User: What surface does this nanobody cover on its target, a thioesterase superfamily protein from Alphaproteobacteria?

Target: MNLWLRVVAVIVSTFFRPRIPFSGDSVLRFRVWPHDLDINIHMNNARYMALMDLGRLDLIVRCGLWRRVLKDRWQPVIGAALVRFRRPLGPFQRFTLTSRVLGWDEKWLYIEHVLQSGATVACHAVVRGAFVAQGAVIPPQQVADLAGGGVSQPLPAWIAAWRDADRAFEPA

Starting nanobody, numbered sequentially rather than by an antibody scheme: QLQLVESGGGLVQAGGSMRLSCAASGTISHYTMGWHRQAPGKQRELVAKILGEGTYYDDSVKGRFTISRDNTKNTVYLQMNSLKVEDTAVYYCAAQQFWDDHFRYWGQGTQVTVSS

Computed backbone of the complex, before any changes:
């Protein structure tokens, strides 16, 4: 299965690639192969999301969190994602996935993903997620402290709008 | 608000070279940066853009122009070689956020004139 080969390749490359800071960029390079395609001869939308998982894995390993995640049995969970599909990726097209910690609030870490071919954005996404251990959510600042990340950069204004939209549907 | 200021324009003979610079008021590493031009009586057109290591060039300038960036200086460059009279235009630096369909931040422009 092509995704399995990619998972193995990412894990192997992580052991031989230099560490990155918590706020640094993970850049993974891929090519669209025939089994990535949907019936419209473009890369499947679900495949984009699977590749983003690899980007977050590369971040966790290379920023030094991997040992703590395993030791303390931290489970990564995704709370929501905002995904914009800008341009389709066609057969055999080369692309890169850039993933980075955009920032965090009291509840969530925000991870930005950009898939691009050349200078053209194919997909832009932000995933908000957290780690859970022993039935409790690990505060994002604690995660950052363990990874040497300091204080969060200010989140872009549209993330605040996203959070406000969610609050509009909270029970009274 | 990202502010962009172009420099380096002027008069040059056909076949010559010129380098444009665009100084940004803030961090540009997470923007798509581009150069556009507008010739007299024509619509503004994209000449080149850069995002990360990826670049794009209009067919009319491919092989002659090179876009580059220095993220530590928040500066974007356009190296223009083998200039033609047809390259005469006002050149604009622009920036685009990943979620935007359009370039939203624009410089004032710099005149490039290629004489025969």
């Amino acid at each position: 299965m092509n995704l399995w080969l990619r998972v193995v390749a990412v894990i192997v490359s992580t052991f031989f690639r230099p560490r990155i800071p918590f706020s640094g960029d993970s850049v993974l390079r891929f090519r669209v192969w025939p089994h990535d395609l949907d019936i419209n001869i473009h890369m499947n939308n679900a495949r984009y999301m699977a590749l983003m998982d690899l980007g977050r894995l590369d971040l966790i390993v290379r920023c030094g969190l991997w040992r703590r995640v395993l030791k303390d049995r931290w489970q990564p969970v995704i709370g929501a994602a905002l995904v914009r599909f800008r341009r389709p990726l066609g057969p055999f097209q080369r692309f890169t996935l850039t993933s980075r910690v955009l920032g965090w609030d009291e509840k969530w870490l925000y991870i930005e993903h950009v898939l691009q071919s050349g200078a053209t954005v194919a997909c832009h996404a932000v995933v908000r997620g957290a780690f859970v251990a022993q039935g409790a959510v690990i505060p994002p600042q604690q995660v950052a402290d363990l990874a040497g990340g300091g204080v969060s950069q200010p989140l872009p204004a549209w993330i605040a709008a996203w959070r406000d939209a969610d609050r509009a549907f909270e029970p009274a | 608000q990202l502010q962009l200021v172009e420099s380096g324009g002027g008069l040059v003979q056909a076949g010559g070279s010129m380098r444009l610079s665009c100084a940004a008021s803030g961090t540009i590493s997470h923007y798509t940066m581009g150069w556009h031009r507008q010739a007299p009586g024509k619509q503004r057109e994209l000449v080149a853009k850069i995002l990360g290591e990826g670049t794009y060039y209009d067919d009319s300038v491919k092989g002659r122009f090179t876009i580059s960036r220095d993220n530590t200086k928040n500066t974007v460059y356009l190296q223009m070689n083998s200039l033609k009279v047809e390259d005469t235009a006002v050149y604009y630096c622009a920036a685009q956020q990943f979620w935007d369909d359009h370039f939203r931040y624009w410089g004032q422009g710099t005149q490039v004139t290629v004489s025969s």

Model: It covers a patch made mostly of strands and loops. Its CDR1 loop meets target Arg100, CDR2 lies against Arg29, Gln116 and Ala119, and CDR3 reaches the area around Arg86 and His124. All structures and outcomes here are computed, not measured.

User: What does F98P do in the first trial?

Model: Binder Phe98 rests against target Glu112, Val114 and His124, and its backbone hydrogen-bonds to Arg86. The modelled interface improves greatly, making this variant the template for further changes. Proline keeps those contacts except His124. Binder His30 gains target Asp25, while binder Trp99 trades packing against target Arg84 for Pro156. Proline probably stiffens CDR3 in a favorable shape.

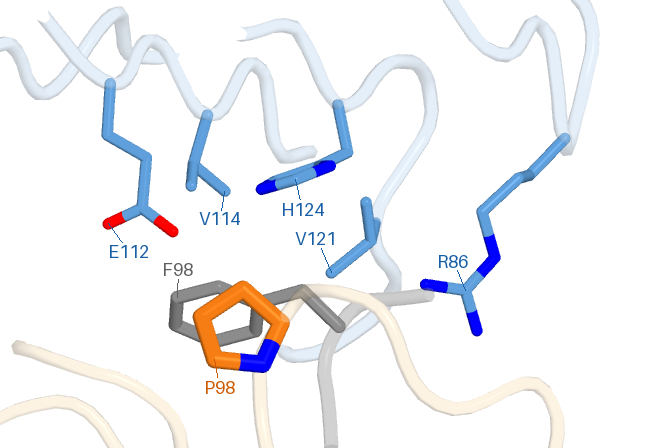
F98P near target Arg86, Glu112 and Val114, with the old side chain gray, the new one orange and target residues blue. Each close-up shows one of several predicted models, with close polar atoms joined by dashes; some don't hold up in repeat predictions, and the text doesn't count them.

User: What about K49W/T55M in CDR2?

Model: Binder Lys49 leans on target Ala119, and binder Thr55 grazes target Gly118 and Ala119. The pair is predicted to be very harmful. No reliable binding pose emerges. Tryptophan may crowd the target loop, but neither change is tested alone.

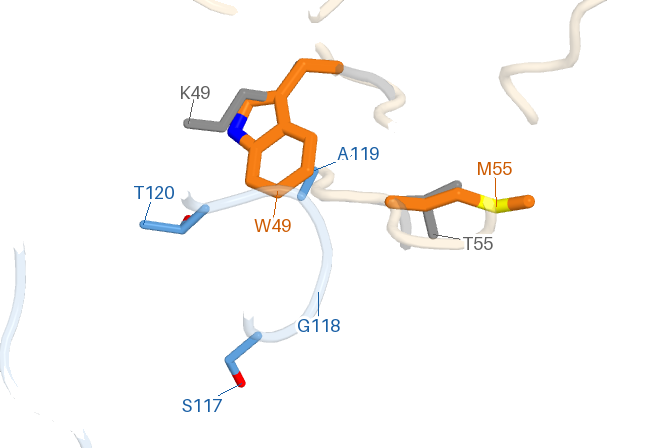
K49W/T55M overlaid on the template's pose, beside target Gly118 and Ala119.

User: And H30R/L51H?

Model: Binder His30 packs against and hydrogen-bonds to target Asp25 and Arg100. Binder Leu51 lies against target Gln116 and Ala119, its backbone bonding to Gln116. This is a much poorer predicted binder. Its Arg30 forms a salt bridge with target Asp25 but approaches the positive Arg100, while its His51 adds a hydrogen bond to target Gln116. Repulsion may outweigh these gains, though either change could be responsible.

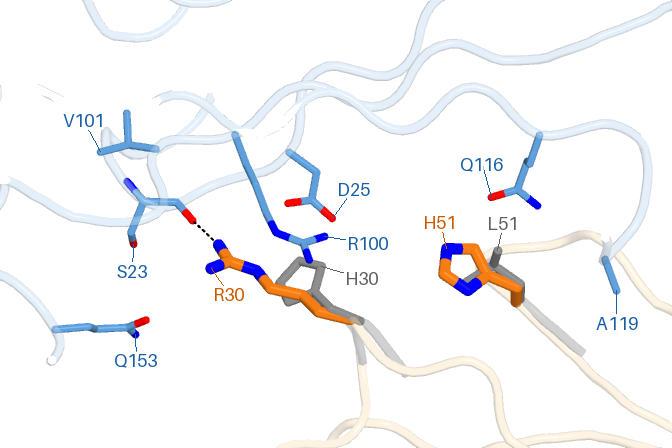
H30R/L51H with target Asp25, Arg100, Gln116 and Ala119.

User: How does I50L/E53D fare?

Model: Binder Ile50 brushes target Ala119, and binder Glu53 forms a salt bridge with target Arg29. The variant is far inferior by the score. The bridge survives, but binder positions 50 and 51 lose hold of target Ala119. Perhaps the shorter acid or the differently branched leucine shifts CDR2.

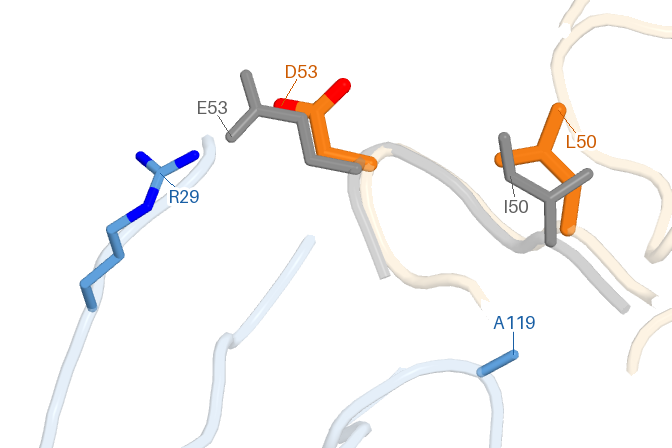
I50L/E53D with target Arg29 and Ala119.

User: What happens with T32I?

Model: Binder Thr32 in CDR1 only skims target Ala119. The change is predicted to be harmless, with no clear gain, so the template stays. Isoleucine lightly touches target Val121 instead, and binder Pro98 loses target Glu112. These contacts seem to matter little.

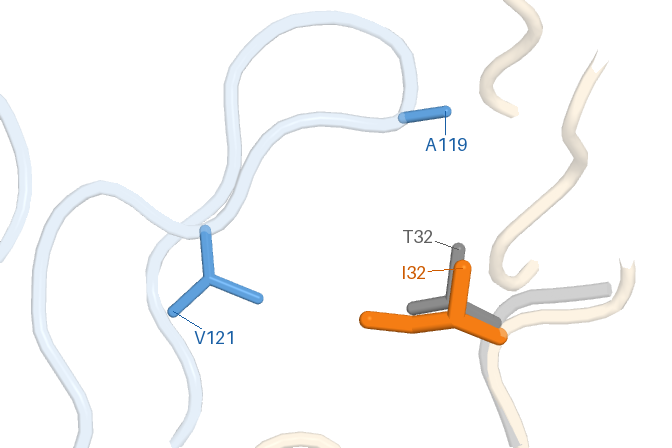
T32I with target Ala119 and Val121.

User: And G54K/D101N?

Model: Binder Gly54 grazes target Gln116, Gly118 and Ala119, while binder Asp101 pairs with target Arg84 in this template. The modelled interface deteriorates sharply. The nanobody cannot be placed with confidence. Added bulk in CDR2 and lost charge in CDR3 are both plausible causes.

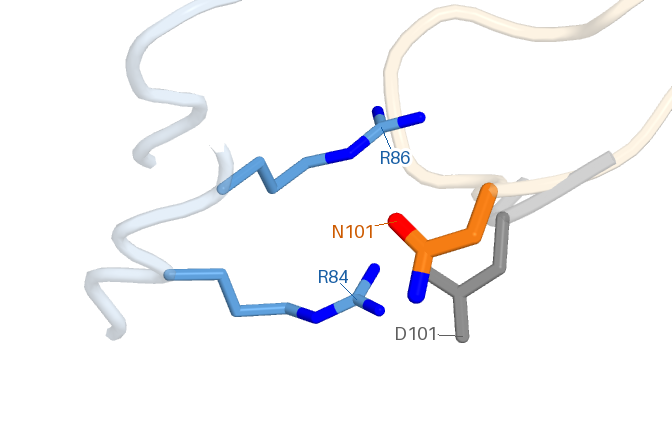
D101N overlaid on the template's pose, near target Arg84 and Arg86.

User: What does G54R do alone?

Model: It replaces the same glycine beside target Gly118, and is predicted to be very harmful. Again there is no dependable pose, now from one change. The site may lack room for arginine, or need a backbone bend that glycine adopts easily.

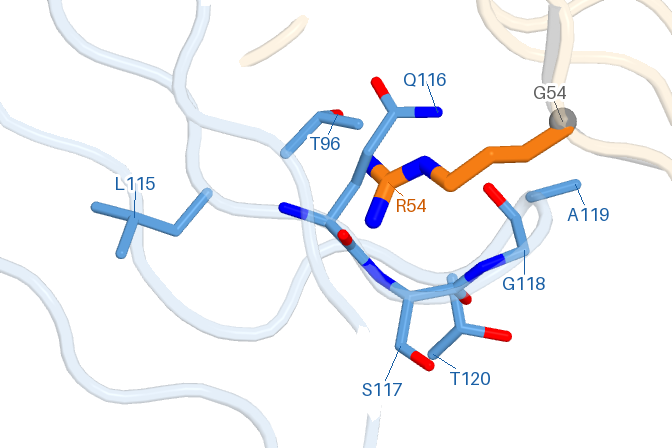
G54R overlaid on the template's pose, near target Gln116, Gly118 and Ala119.

User: What about S29K/T32I?

Model: Binder Ser29 has no stable contact, and binder Thr32 skims target Ala119. The result is a better predicted binder and becomes the template. Its Lys29 lightly touches target Asp25, and its Ile32 brushes target Val121. Since T32I alone is neutral, lysine seems to supply the gain, alone or with isoleucine, perhaps through charge attraction.

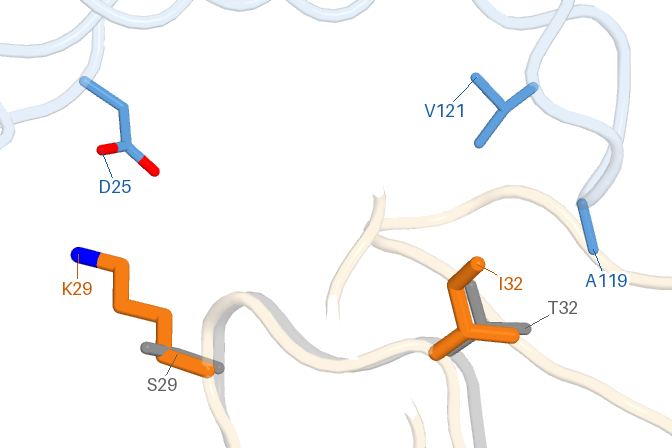
S29K/T32I with target Asp25, Ala119 and Val121.

User: How does L51P compare?

Model: Binder Leu51 contacts target Gln116 and Ala119. By the score, proline is far inferior. It yields no trustworthy pose, possibly because its ring distorts the backbone that bonds to Gln116 and cannot reproduce leucine's packing.

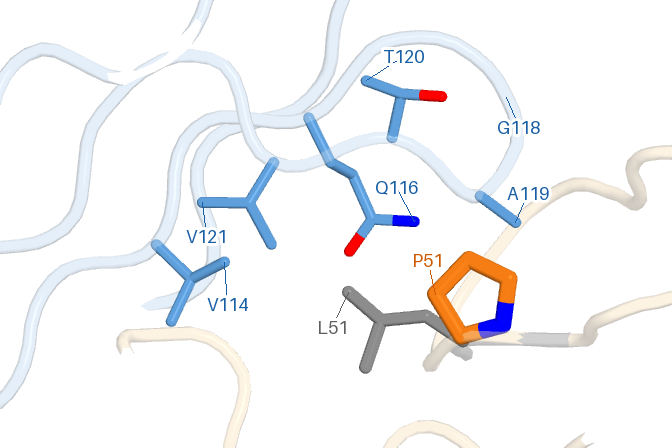
L51P overlaid on the template's pose, near target Gln116 and Ala119.

User: And Y56D/H102E?

Model: Binder Tyr56 hardly reaches target Ala119, and binder His102 has no lasting contact. The modelled interface improves, and both changes enter the template. Binder Asp56 nestles against target Gly118 and Ala119, hydrogen-bonding to the backbones of Ala119 and Thr120 and to the Thr120 side chain. Binder Lys49 also bonds to that threonine. Aspartate suits a loop's exposed backbone NH groups, which probably explains the gain. Binder Glu102 makes no steady contact, though its charge could contribute.

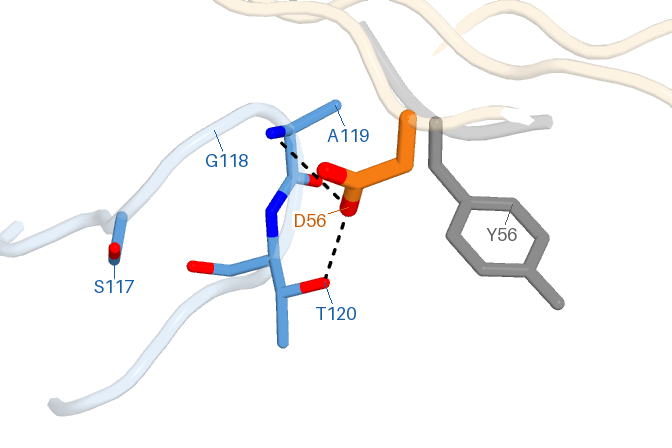
Y56D with target Gly118, Ala119 and Thr120.

User: What comes of L51D/G54Q?

Model: Binder Leu51 and Gly54 both face target Gln116 and Ala119. This variant is a far poorer predicted binder. Its placement is uncertain. Burying a charge where leucine packs could be costly, as could replacing glycine.

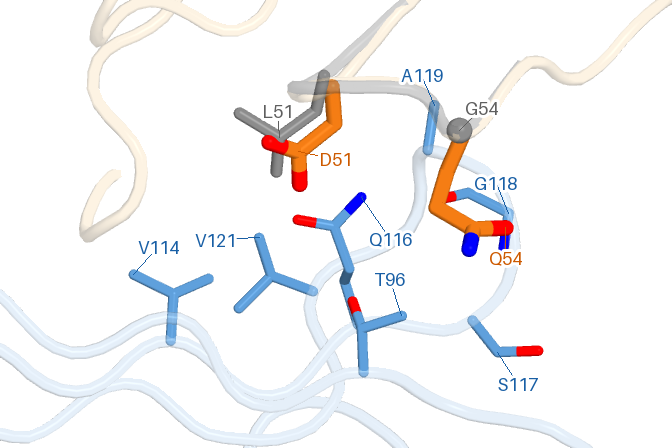
L51D/G54Q overlaid on the template's pose, near target Gln116, Gly118 and Ala119.

User: And G54S/W99M?

Model: Binder Gly54 skims the target's Gly118 loop. Binder Trp99 sits against target His124, Pro156 and Trp158, its backbone bonding to Arg84. The pair is predicted to be harmful. Serine rests on target Gly118, while methionine loses Pro156 and moves its backbone bond to Arg86. Binder Pro98 loses its backbone bond, and binder Asp101 its bridge to target Arg84. Methionine may anchor CDR3 less well than a broad ring, though serine could share the blame.

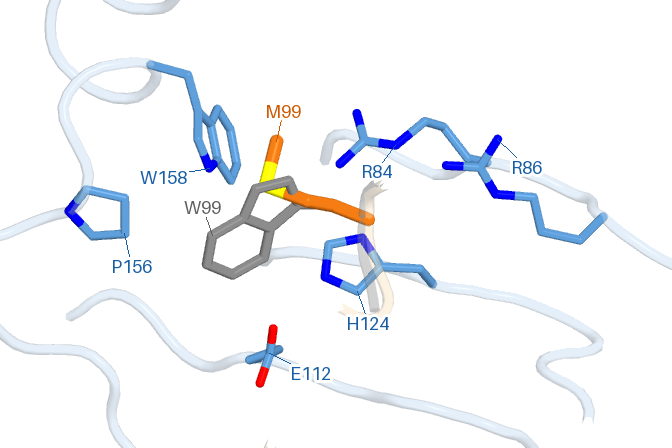
W99M with target His124, Pro156 and Trp158.

User: What does L51Y do?

Model: Tyrosine replaces the binder leucine lying against target Gln116 and Ala119, and the modelled interface deteriorates severely. No convincing pose remains. The ring may be too large for a space that fits leucine.

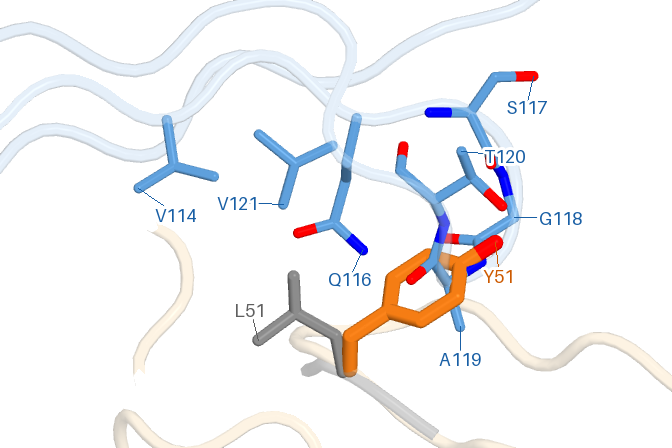
L51Y overlaid on the template's pose, near target Gln116 and Ala119.

User: How about D56K/D101A?

Model: Binder Asp56 bonds to target Ala119 and Thr120, and binder Asp101 now bridges target Arg84 and Arg86. The variant is inferior by the score. Both new residues make only glancing contacts, and binder Lys49 loses its bond to target Thr120. Removing either acid's polar interactions could explain the drop.

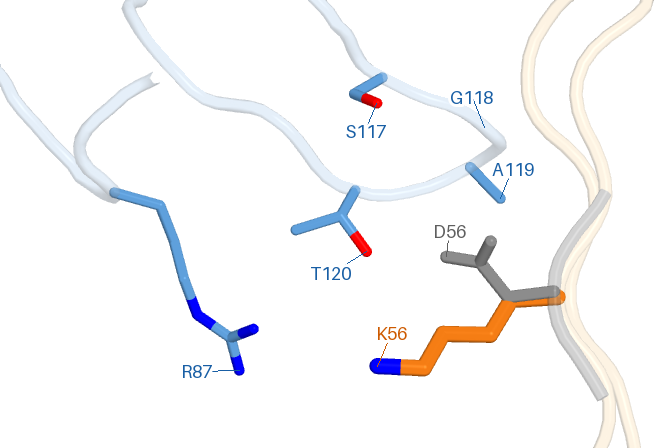
D56K with target Gly118, Ala119 and Thr120.

User: And H30V/L51N?

Model: Binder His30 engages target Asp25 and Arg100, while binder Leu51 meets target Gln116 and Ala119. Together the changes are predicted to be very harmful. Without a reliable pose, the cause is conjecture: valine cannot make histidine's side-chain hydrogen bonds, and asparagine offers less nonpolar surface than leucine.

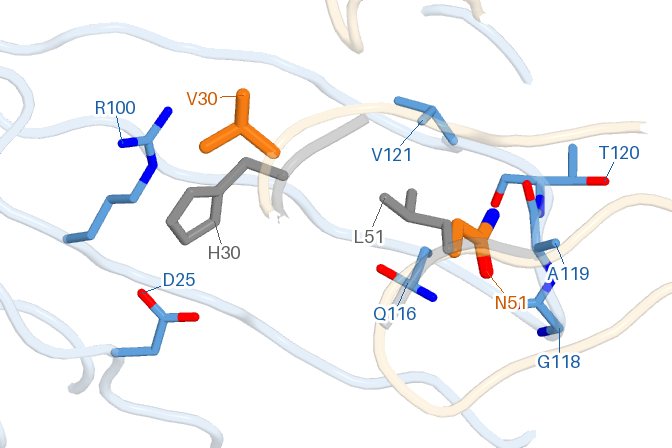
H30V/L51N overlaid on the template's pose, near target Asp25, Arg100 and Gln116.

User: What happens with G54Q/D56F?

Model: Binder Gly54 brushes the target loop around Ala119, to which binder Asp56 hydrogen-bonds. This is a much poorer predicted binder. Glutamine bonds to target Thr96 and the Gly118 backbone, but phenylalanine merely grazes Ala119, and binder Lys49 loses target Thr120. The new bonds apparently cannot make up for losing aspartate's network, glycine's flexibility, or both.

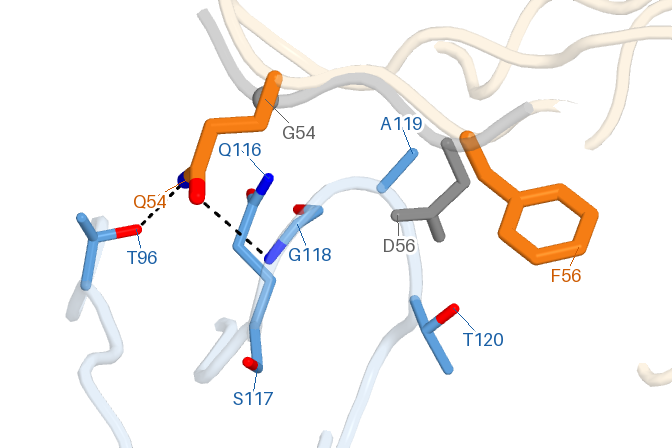
G54Q/D56F with target Thr96, Gly118, Ala119 and Thr120.

User: And H30R/I32P?

Model: Binder His30 bonds to target Asp25 and Arg100, and binder Ile32 skims target Ala119 and Val121. The modelled interface deteriorates greatly. Arginine again pairs with target Asp25 close to Arg100, proline has no steady contact, and binder Lys49, Pro98 and Trp99 each lose interactions. Charge repulsion or a backbone distorted by proline may shift the nanobody.

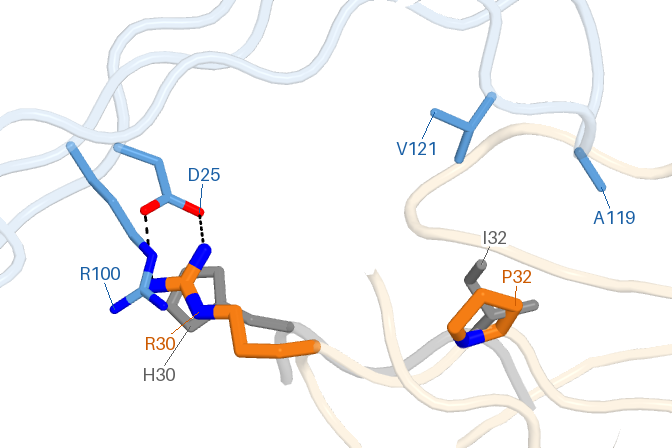
H30R/I32P with target Asp25, Arg100, Ala119 and Val121.

User: Which design is best overall?

Model: The template carrying S29K/T32I/Y56D/F98P/H102E. It is a far better predicted binder than the start, with a confidently modelled interface.

Its sequence: QLQLVESGGGLVQAGGSMRLSCAASGTIKHYIMGWHRQAPGKQRELVAKILGEGTDYDDSVKGRFTISRDNTKNTVYLQMNSLKVEDTAVYYCAAQQPWDDEFRYWGQGTQVTVSS

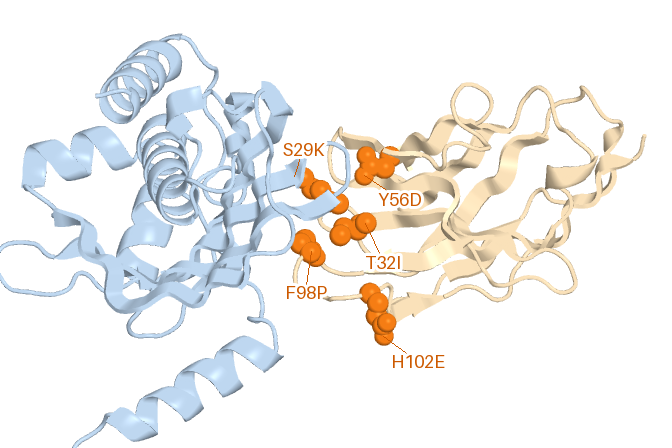
The final complex, with the target pale blue, the binder pale orange and side chains differing from the start as orange spheres.

User: What does this target want from a binder?

Model: In CDR3, the predictions favor a rigid Pro98 against target Val114, a broad aromatic Trp99 against target His124, Pro156 and Trp158, and an acidic Asp101 for target Arg84 and Arg86. The backbone of binder residues 98 to 100 also bonds to those arginines.

In CDR2, they favor Leu51 against target Gln116 and Ala119, a tiny Gly54, an acidic Glu53 facing target Arg29, and Asp56 with Lys49 hydrogen-bonding to target Thr120. In CDR1, His30 suits the oppositely charged target Asp25 and Arg100, with a positive binder Lys29 nearby.

The clearest changes to avoid are proline or tyrosine at binder position 51 and arginine at 54, each tested alone. Paired changes also argue, less directly, against other replacements at those sites, arginine at 30, and removing the acids at 56 and 101.